# A nanobody at the strand edge of YbeY

An isoleucine sits between a proline and an aspartate on a strand of the bacterial endoribonuclease YbeY, offering a binder both a greasy side chain and a stretch of backbone to pair with. Aromatic residues lie to one side of it and acidic ones to the other. What should a nanobody bring to such a surface? Every structure and binding effect here comes from a computer model of the interface, and none has been measured.

The target sequence: MSLSITKRTKKPLPRLSFESMKNKVLGKKYNLSLVFSGDTLMKRLNKKYRKKDYAPNVLSFPIDKEEGEIFISTSVAERESKKFAMSYKSFIGYLFIHGMLHLKGHRHGSKMNRMERELLKSFRLS

The starting nanobody: QVQLQESGGGLVQAGGSLRLSCAASGGTFSIYAMGWFRQAPGKEREFVAASLWYSGRTYYADSVRGRFTISRDNAKNTVYLEMNSLKPEDTAVYYCAAKGKPTSGIRSPEEYNFWGQGTQVTVSS

Backbone model:
């Protein structure tokens, strides 16, 4: 199975084409685990592995060459979507794209921002 | 520290089944993944299966795919390896291991930080 989704939070998940988005960005052969979680787990992971003491909205971890895991905080995403004037659905889509681009080895910058905007547009999330 | 204890090894005839258990204690929130490895006499320790702690996503060596199943009981902090259609080539000491970091190398024994003592599985023809 090329995409698995695990829900560790009570907040509803938006209706997104996660598998299509994953296939577009990472390819069909890439095996991705997507975990939706709350602030507590995200903060613990960020502190343990990034040495930062806050709950991030997304974390990406490589597992092997064509295998990775992404964690998204639904609660952080809901709060931050309001700050960026984006719907919850579009912001979750953005975070998922962002996390996948990091798994491909991209770093923050203008090139990555352009790729994010183009992918959001192609999935009608911008 | 994470402590791992395997059980369930033994002697079984070819074509038979066996279920290994690995009880994890001592700070399981330090675990990112659990794995099973095996080592036959005179050979290097090789990857068998792994499961990610938070998602439950599983990974298998090609030689065991379709025959072995890794699973977990979250209430007991116990990971299982159900081995079916066993072959003499599966004879080995089986080790439970835990990976504490979300780095690459789920199949690499050197990336696992905590190890059990091993349990012998012997498959007779």
């Amino acid at each position: 199975m090329s995409l698995s989704i695990t829900k560790r939070t009570k907040k509803p998940l938006p209706r997104l084409s996660f598998e299509s988005m994953k296939n577009k960005v990472l390819g069909k052969k890439y095996n991705l685990s997507l975990v939706f979680s709350g602030d507590t787990l995200m903060k613990r992971l960020n502190k343990k592995y990034r040495k930062k003491d806050y709950a991030p909205n997304v974390l990406s971890f490589p597992i092997d060459k064509e295998e990775g895991e992404i964690f998204i905080s639904t609660s952080v995403a809901e709060r931050e979507s309001k700050k960026f004037a984006m719907s919850y659905k579009s912001f979750i889509g953005y975070l998922f794209i962002h996390g996948m681009l990091h798994l491909k080895g991209h770093r923050h910058g203008s090139k990555m921002n352009r790729m994010e905007r183009e992918l959001l547009k192609s999935f009608r999330l911008s | 520290q994470v402590q791992l204890q395997e059980s369930g090894g033994g002697l079984v005839q070819a074509g038979g089944s066996l279920r290994l258990s690995c009880a994890a204690s001592g700070g399981t929130f330090s675990i990112y993944a659990m794995g099973w490895f095996r080592q036959a006499p005179g050979k290097e320790r090789e990857f068998v299966a792994a499961s990610l702690w938070y998602s439950g996503r599983t990974y298998y060596a090609d030689s065991v795919r379709g025959r072995f199943t890794i699973s977990r009981d979250n209430a007991k902090n116990t990971v299982y390896l159900e081995m079916n259609s066993l072959k003499p080539e599966d004879t080995a000491v089986y080790y439970c291991a835990a990976k504490g970091k979300p780095t690459s190398g789920i199949r690499s024994p050197e990336e696992y930080n905590f190890w059990g003592q091993g349990t012998q599985v012997t498959v007779s023809s």

Numbering runs sequentially along each chain, with no antibody scheme, and substitutions always belong to the binder. At the start, the binder's CDR1 and CDR2 loops cover that isoleucine, I63, along with the target's F61, E69 and F71, while CDR3 pairs with the I63 backbone. Each mutant is built on the best design so far and compared with it.

## CDR1 and CDR2 on the target's strands

What happens when the binder takes Y32D+Y59W? Predicted affinity falls. Y32 in CDR1 had packed against the target's F61, I63 and F71 and hydrogen-bonded to its E69, while Y59 in CDR2 lay on I63 and E67. The mutant cannot be placed reliably, so it has no new contacts to read. An aspartate among hydrophobic residues and near a glutamate is a plausible culprit, but the bulkier tryptophan could also be responsible.

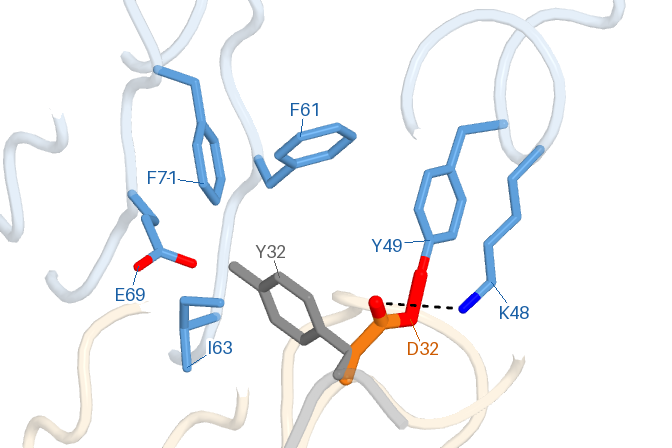
Y32D near target residues Y49, F61, I63, E69 and F71, with the old side chain gray, the new one orange and the target's residues blue. Only one of the repeated predictions is pictured each time, with dashes for its possible hydrogen bonds; the description keeps to bonds found in a majority of the models.

And Y59F by itself? It scores about level with the starting design. Phenylalanine rests on the target's I63 and E67 as tyrosine did, suggesting that the ring does the work in this pose. Elsewhere, binder Y32 slips off target F61, L52 leaves E69, and R57 loses its hydrogen bond to S4, at no evident net cost. Y59 stays.

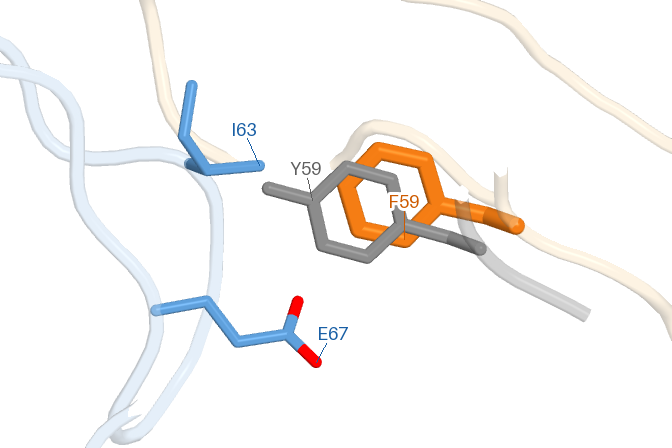
Y59F beside the target's I63 and E67.

How does Y54W+I106G fare? The modelled interaction gets weaker. Y54 in CDR2 had packed on the target's L41, L45 and F71, with a backbone hydrogen bond to R8. I106 in CDR3 had paired its backbone with target I63 and leaned on I63 and D64. No trustworthy pose emerges for the mutant. Tryptophan may crowd its site, or glycine may strip away packing and loosen the loop; we cannot separate the two.

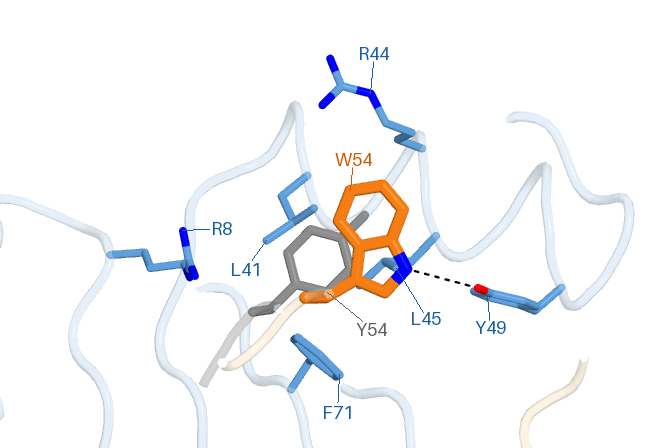
Y54W with the target's R8, L41, R44, L45, Y49 and F71.

What does S55N do in CDR2? Predicted affinity rises sharply, and this mutant becomes the best design so far. Serine had hydrogen-bonded to the target's S33 and E69 and, through its backbone, to T6. Asparagine keeps only the bond to E69, a natural partner for its amide, and the whole binder shifts. Binder Y32 gives up target I63 and E69 to pack on Y49 and hydrogen-bond to the P62 backbone. The backbone of binder I31 now bonds to target Y49, while that of S30 releases K48. The gain probably belongs to this new seating as a whole.

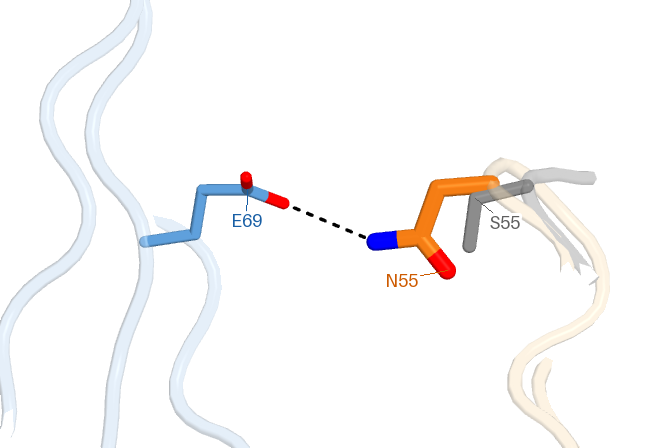
S55N and the target's E69, with the old binder laid onto the new pose.

In this pose, what comes of Y32F? The prediction hardly moves. Phenylalanine keeps the packing on the target's Y49 and F61 but has no hydroxyl for the P62 backbone, so that hydrogen bond appears dispensable. The design keeps Y32.

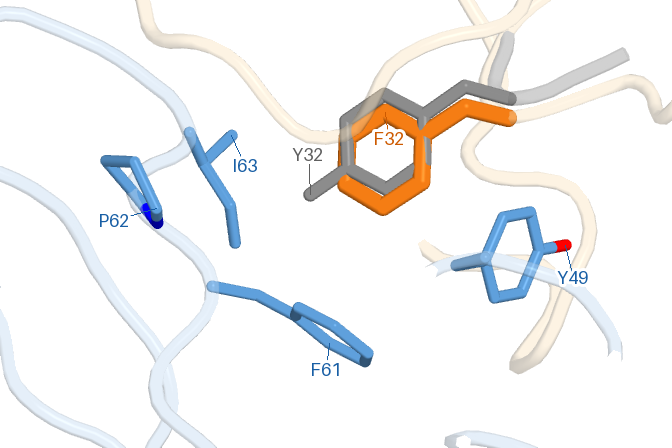
Y32F among the target's Y49, F61, P62 and I63.

## Around the target's P62 and I63

What about T103D, in CDR3? It scores far below the best design so far. Threonine and aspartate both merely graze the target's P62 and I63, so the contacts do not explain the drop. A negative charge may be unwelcome near a strand carrying D64 and E67, or aspartate may disturb the loop's shape.

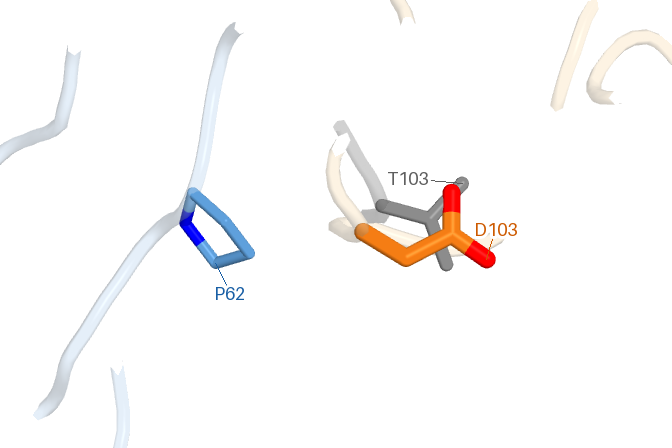
T103D next to the target's P62.

Back in CDR1, how does Y32L compare? It is expected to hurt binding. Leucine still reaches the target's Y49 but loses F61 and the hydrogen bond to P62, and a new contact between binder P102 and target R50 does not compensate. Since phenylalanine gave up the same hydrogen bond harmlessly, the likely loss is the flat ring that spans both target aromatics.

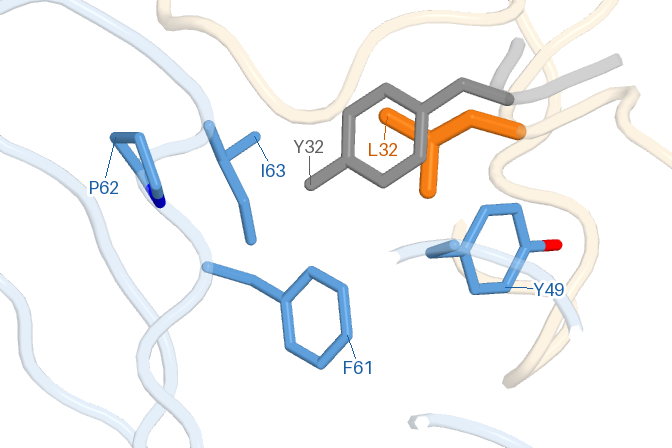
Y32L with the target's Y49, F61, P62 and I63.

What follows from S104L in CDR3? Predicted affinity drops. Serine had touched the target's D64 and hydrogen-bonded to the backbone of D64 and K65. Leucine packs on P62 and D64, but its side chain cannot make hydrogen bonds. The modest extra packing apparently does not pay for the polar contacts lost.

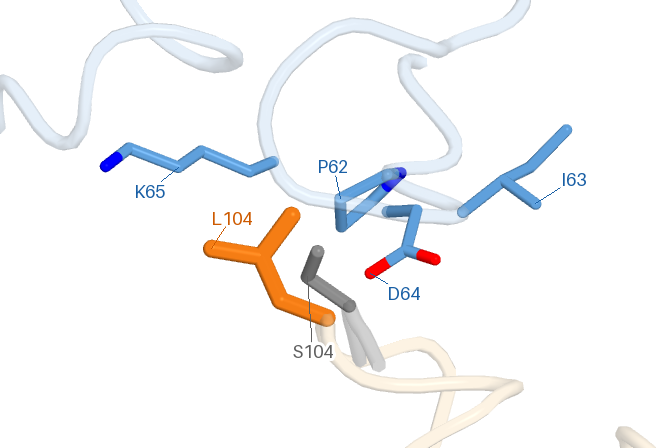
S104L alongside the target's P62, I63, D64 and K65.

How does the interface respond to L52F in CDR2? The modelled interaction becomes much weaker. Leucine had packed against the target's I63, and with phenylalanine the model finds no convincing arrangement of the complex. Both side chains are hydrophobic, so shape is the likelier problem: a larger, rigid ring may not fit where leucine does.

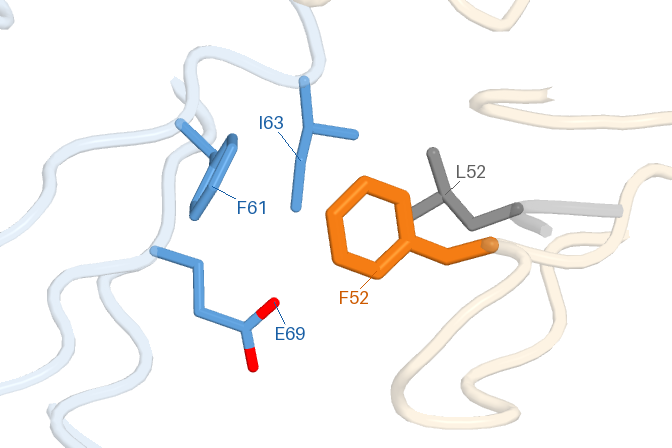
L52F near the target's F61, I63 and E69.

## From the aromatic patch to the CDR3 edge

What is the effect of Y54F? This mutant scores below the best design so far. In the shifted pose, binder Y54 packs on the target's L45, Y49, F61, E69 and F71 and hydrogen-bonds to E69. Phenylalanine retains most of that packing but loses L45 and the hydrogen bond, and binder Y59 also loses a hydrogen bond to target E67. This hydroxyl seems to matter, perhaps because a carboxylate partly covered by the binder needs a donor.

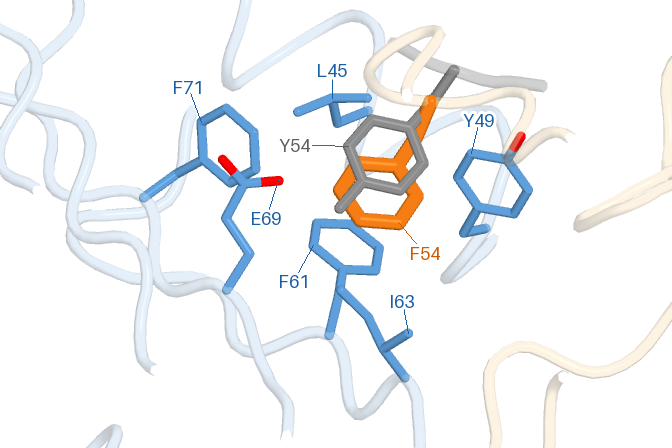
Y54F among the target's L45, Y49, F61, I63, E69 and F71.

Where does the conservative pair I31V+I106L land? Predicted affinity goes down. Binder V31 keeps the backbone hydrogen bond to target Y49. L106 keeps the backbone pairing and packing with target I63 but no longer packs on D64, although binder R107 gains a backbone hydrogen bond there. Isoleucine's branching may suit the strand-like stretch at 106, but either substitution could carry the cost.

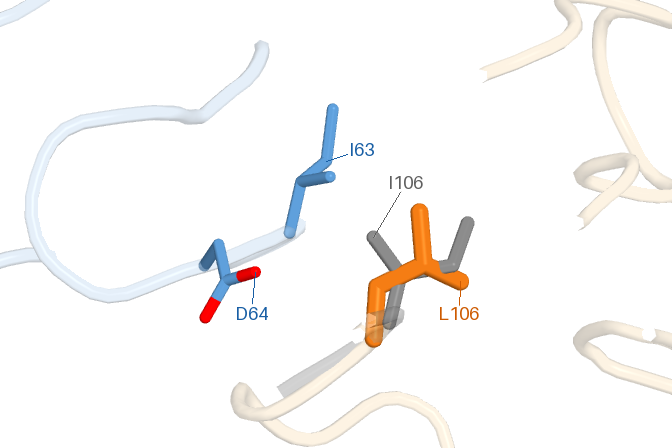
I106L against the target's I63 and D64.

What does T103S bring? It is expected to help binding, and it joins S55N in the best design so far. Like threonine, serine only brushes the target's P62 and I63, so the contacts again offer no explanation. Taken with the aspartate result, this suggests that the position prefers a small, neutral side chain, possibly for the sake of the loop's conformation.

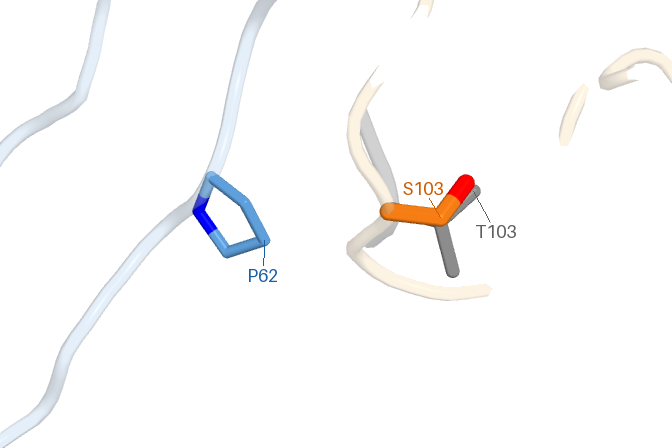
T103S beside the target's P62.

And if R57K+S104Y goes in next? The modelled interaction gets stronger, and both substitutions are carried forward. In CDR2, arginine had formed salt bridges with the target's E67 and E69; lysine keeps the one to E67. Tyrosine trades serine's hydrogen bonds to the D64 and K65 backbone for bonds to the target's Y30 and the backbone of its L103. Its ring packs on both of those residues and along P62 through K65. Binder I106 also gains a backbone bond to target D64, while binder S30 loses its bonds to K48 and K51.

Unlike leucine, tyrosine offers both a broad surface and a polar tip, which makes it a tempting explanation. Neither substitution is tested alone, however, so the credit belongs to the pair.

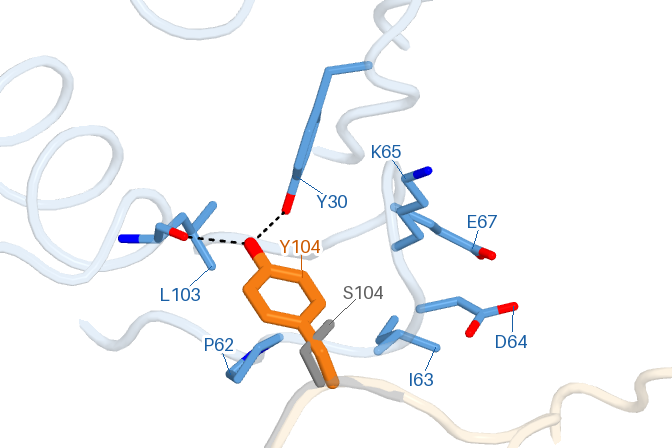
S104Y with the target's Y30, P62, I63, D64, K65, E67 and L103.

## Hydrogen bonds to the strands and helix

What does G105P mean for CDR3? Predicted affinity falls steeply. Glycine had made a backbone-to-backbone hydrogen bond with the target's I63, and the proline mutant has no dependable pose. Proline lacks an amide hydrogen and restricts the backbone's angles, either of which could spoil the pairing.

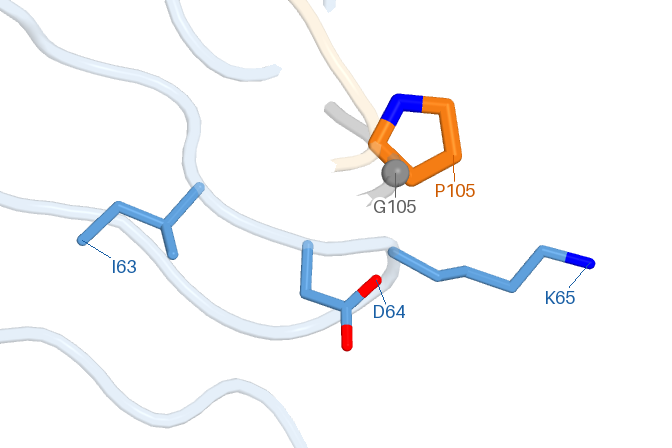
G105P by the target's I63, D64 and K65.

How about N55L? It scores well below the best design so far, by a large margin. Asparagine had hydrogen-bonded to the target's E69, and with leucine the binder's placement becomes uncertain. The two are similar in size, but leucine offers the carboxylate nothing. Serine also bonded to E69, so a donor here seems important, with asparagine's reach perhaps better suited.

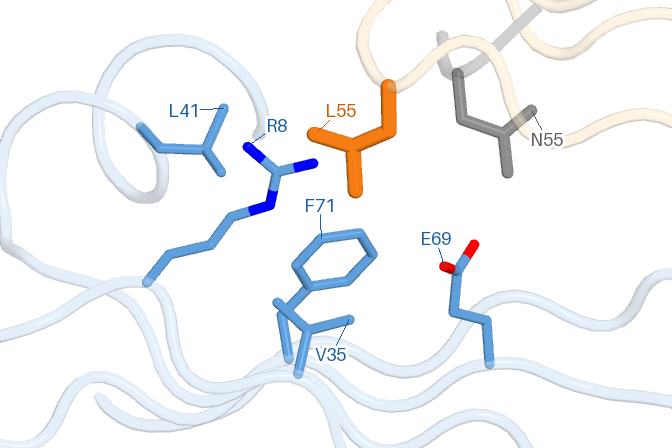
N55L near the target's R8, V35, L41, E69 and F71.

What results from I31T+I106Y? The pair is expected to hurt binding badly. Binder I31 had a backbone hydrogen bond to target Y49, and I106 held the target's I63 and D64 through both backbone bonds and packing. The model cannot settle on a pose for the mutant. A large ring at 106 might disrupt the strand pairing, but the threonine cannot be cleared of blame.

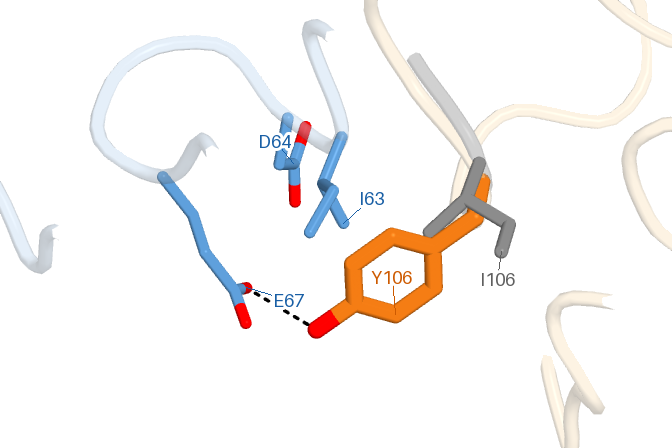
I106Y with the target's I63, D64 and E67.

And what of I31Y alone? The modelled interaction weakens greatly. The backbone hydrogen bond to target Y49 survives, and binder S30 even gains packing on target K48, so the contacts leave this result unexplained. The isoleucine side chain may help to shape CDR1 itself.

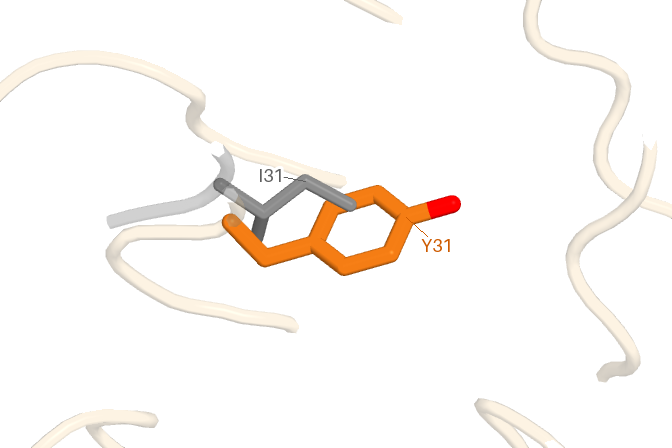
I31Y, with no target residue close enough to be drawn.

## What the YbeY surface asks for

The best design overall carries S55N+R57K+T103S+S104Y. It scores far above the starting nanobody, and its interface is modelled with confidence.

Its sequence: QVQLQESGGGLVQAGGSLRLSCAASGGTFSIYAMGWFRQAPGKEREFVAASLWYNGKTYYADSVRGRFTISRDNAKNTVYLEMNSLKPEDTAVYYCAAKGKPSYGIRSPEEYNFWGQGTQVTVSS

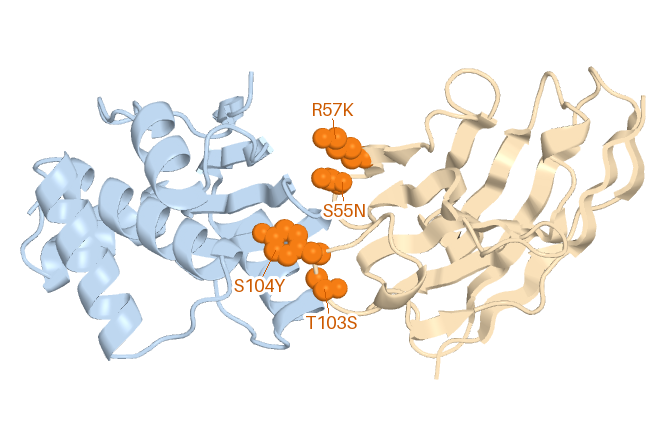
The whole final complex, with the target pale blue, the binder pale orange and the side chains that differ from the start as orange spheres.

The predictions favor a binder that pairs its CDR3 backbone with the target's I63, through G105 and I106, and lays a leucine at 52 against the same residue. They favor an aromatic ring at binder position 32 across target Y49 and F61, with or without a hydroxyl, and tyrosine at 54, whose hydroxyl joins N55 in bonding to target E69. Binder Y59 covers target I63 and E67, while K57 and R107 meet the acidic E67 and D64. Serine is preferred at binder position 103, and tyrosine at 104, tested only together with K57, extends the interface to the target's Y30 and L103.

The same predictions argue against proline at binder position 105, a negative charge at 103, aromatic bulk at 31 or 52, and leucine at 32, 55 or 104. Substitutions at 106 lose only in pairs, so keeping isoleucine there is the cautious choice. Overall, the model favors rings over the target's aromatic patch, donors and positive charges at its carboxylates, and an undisturbed backbone along its strand edge.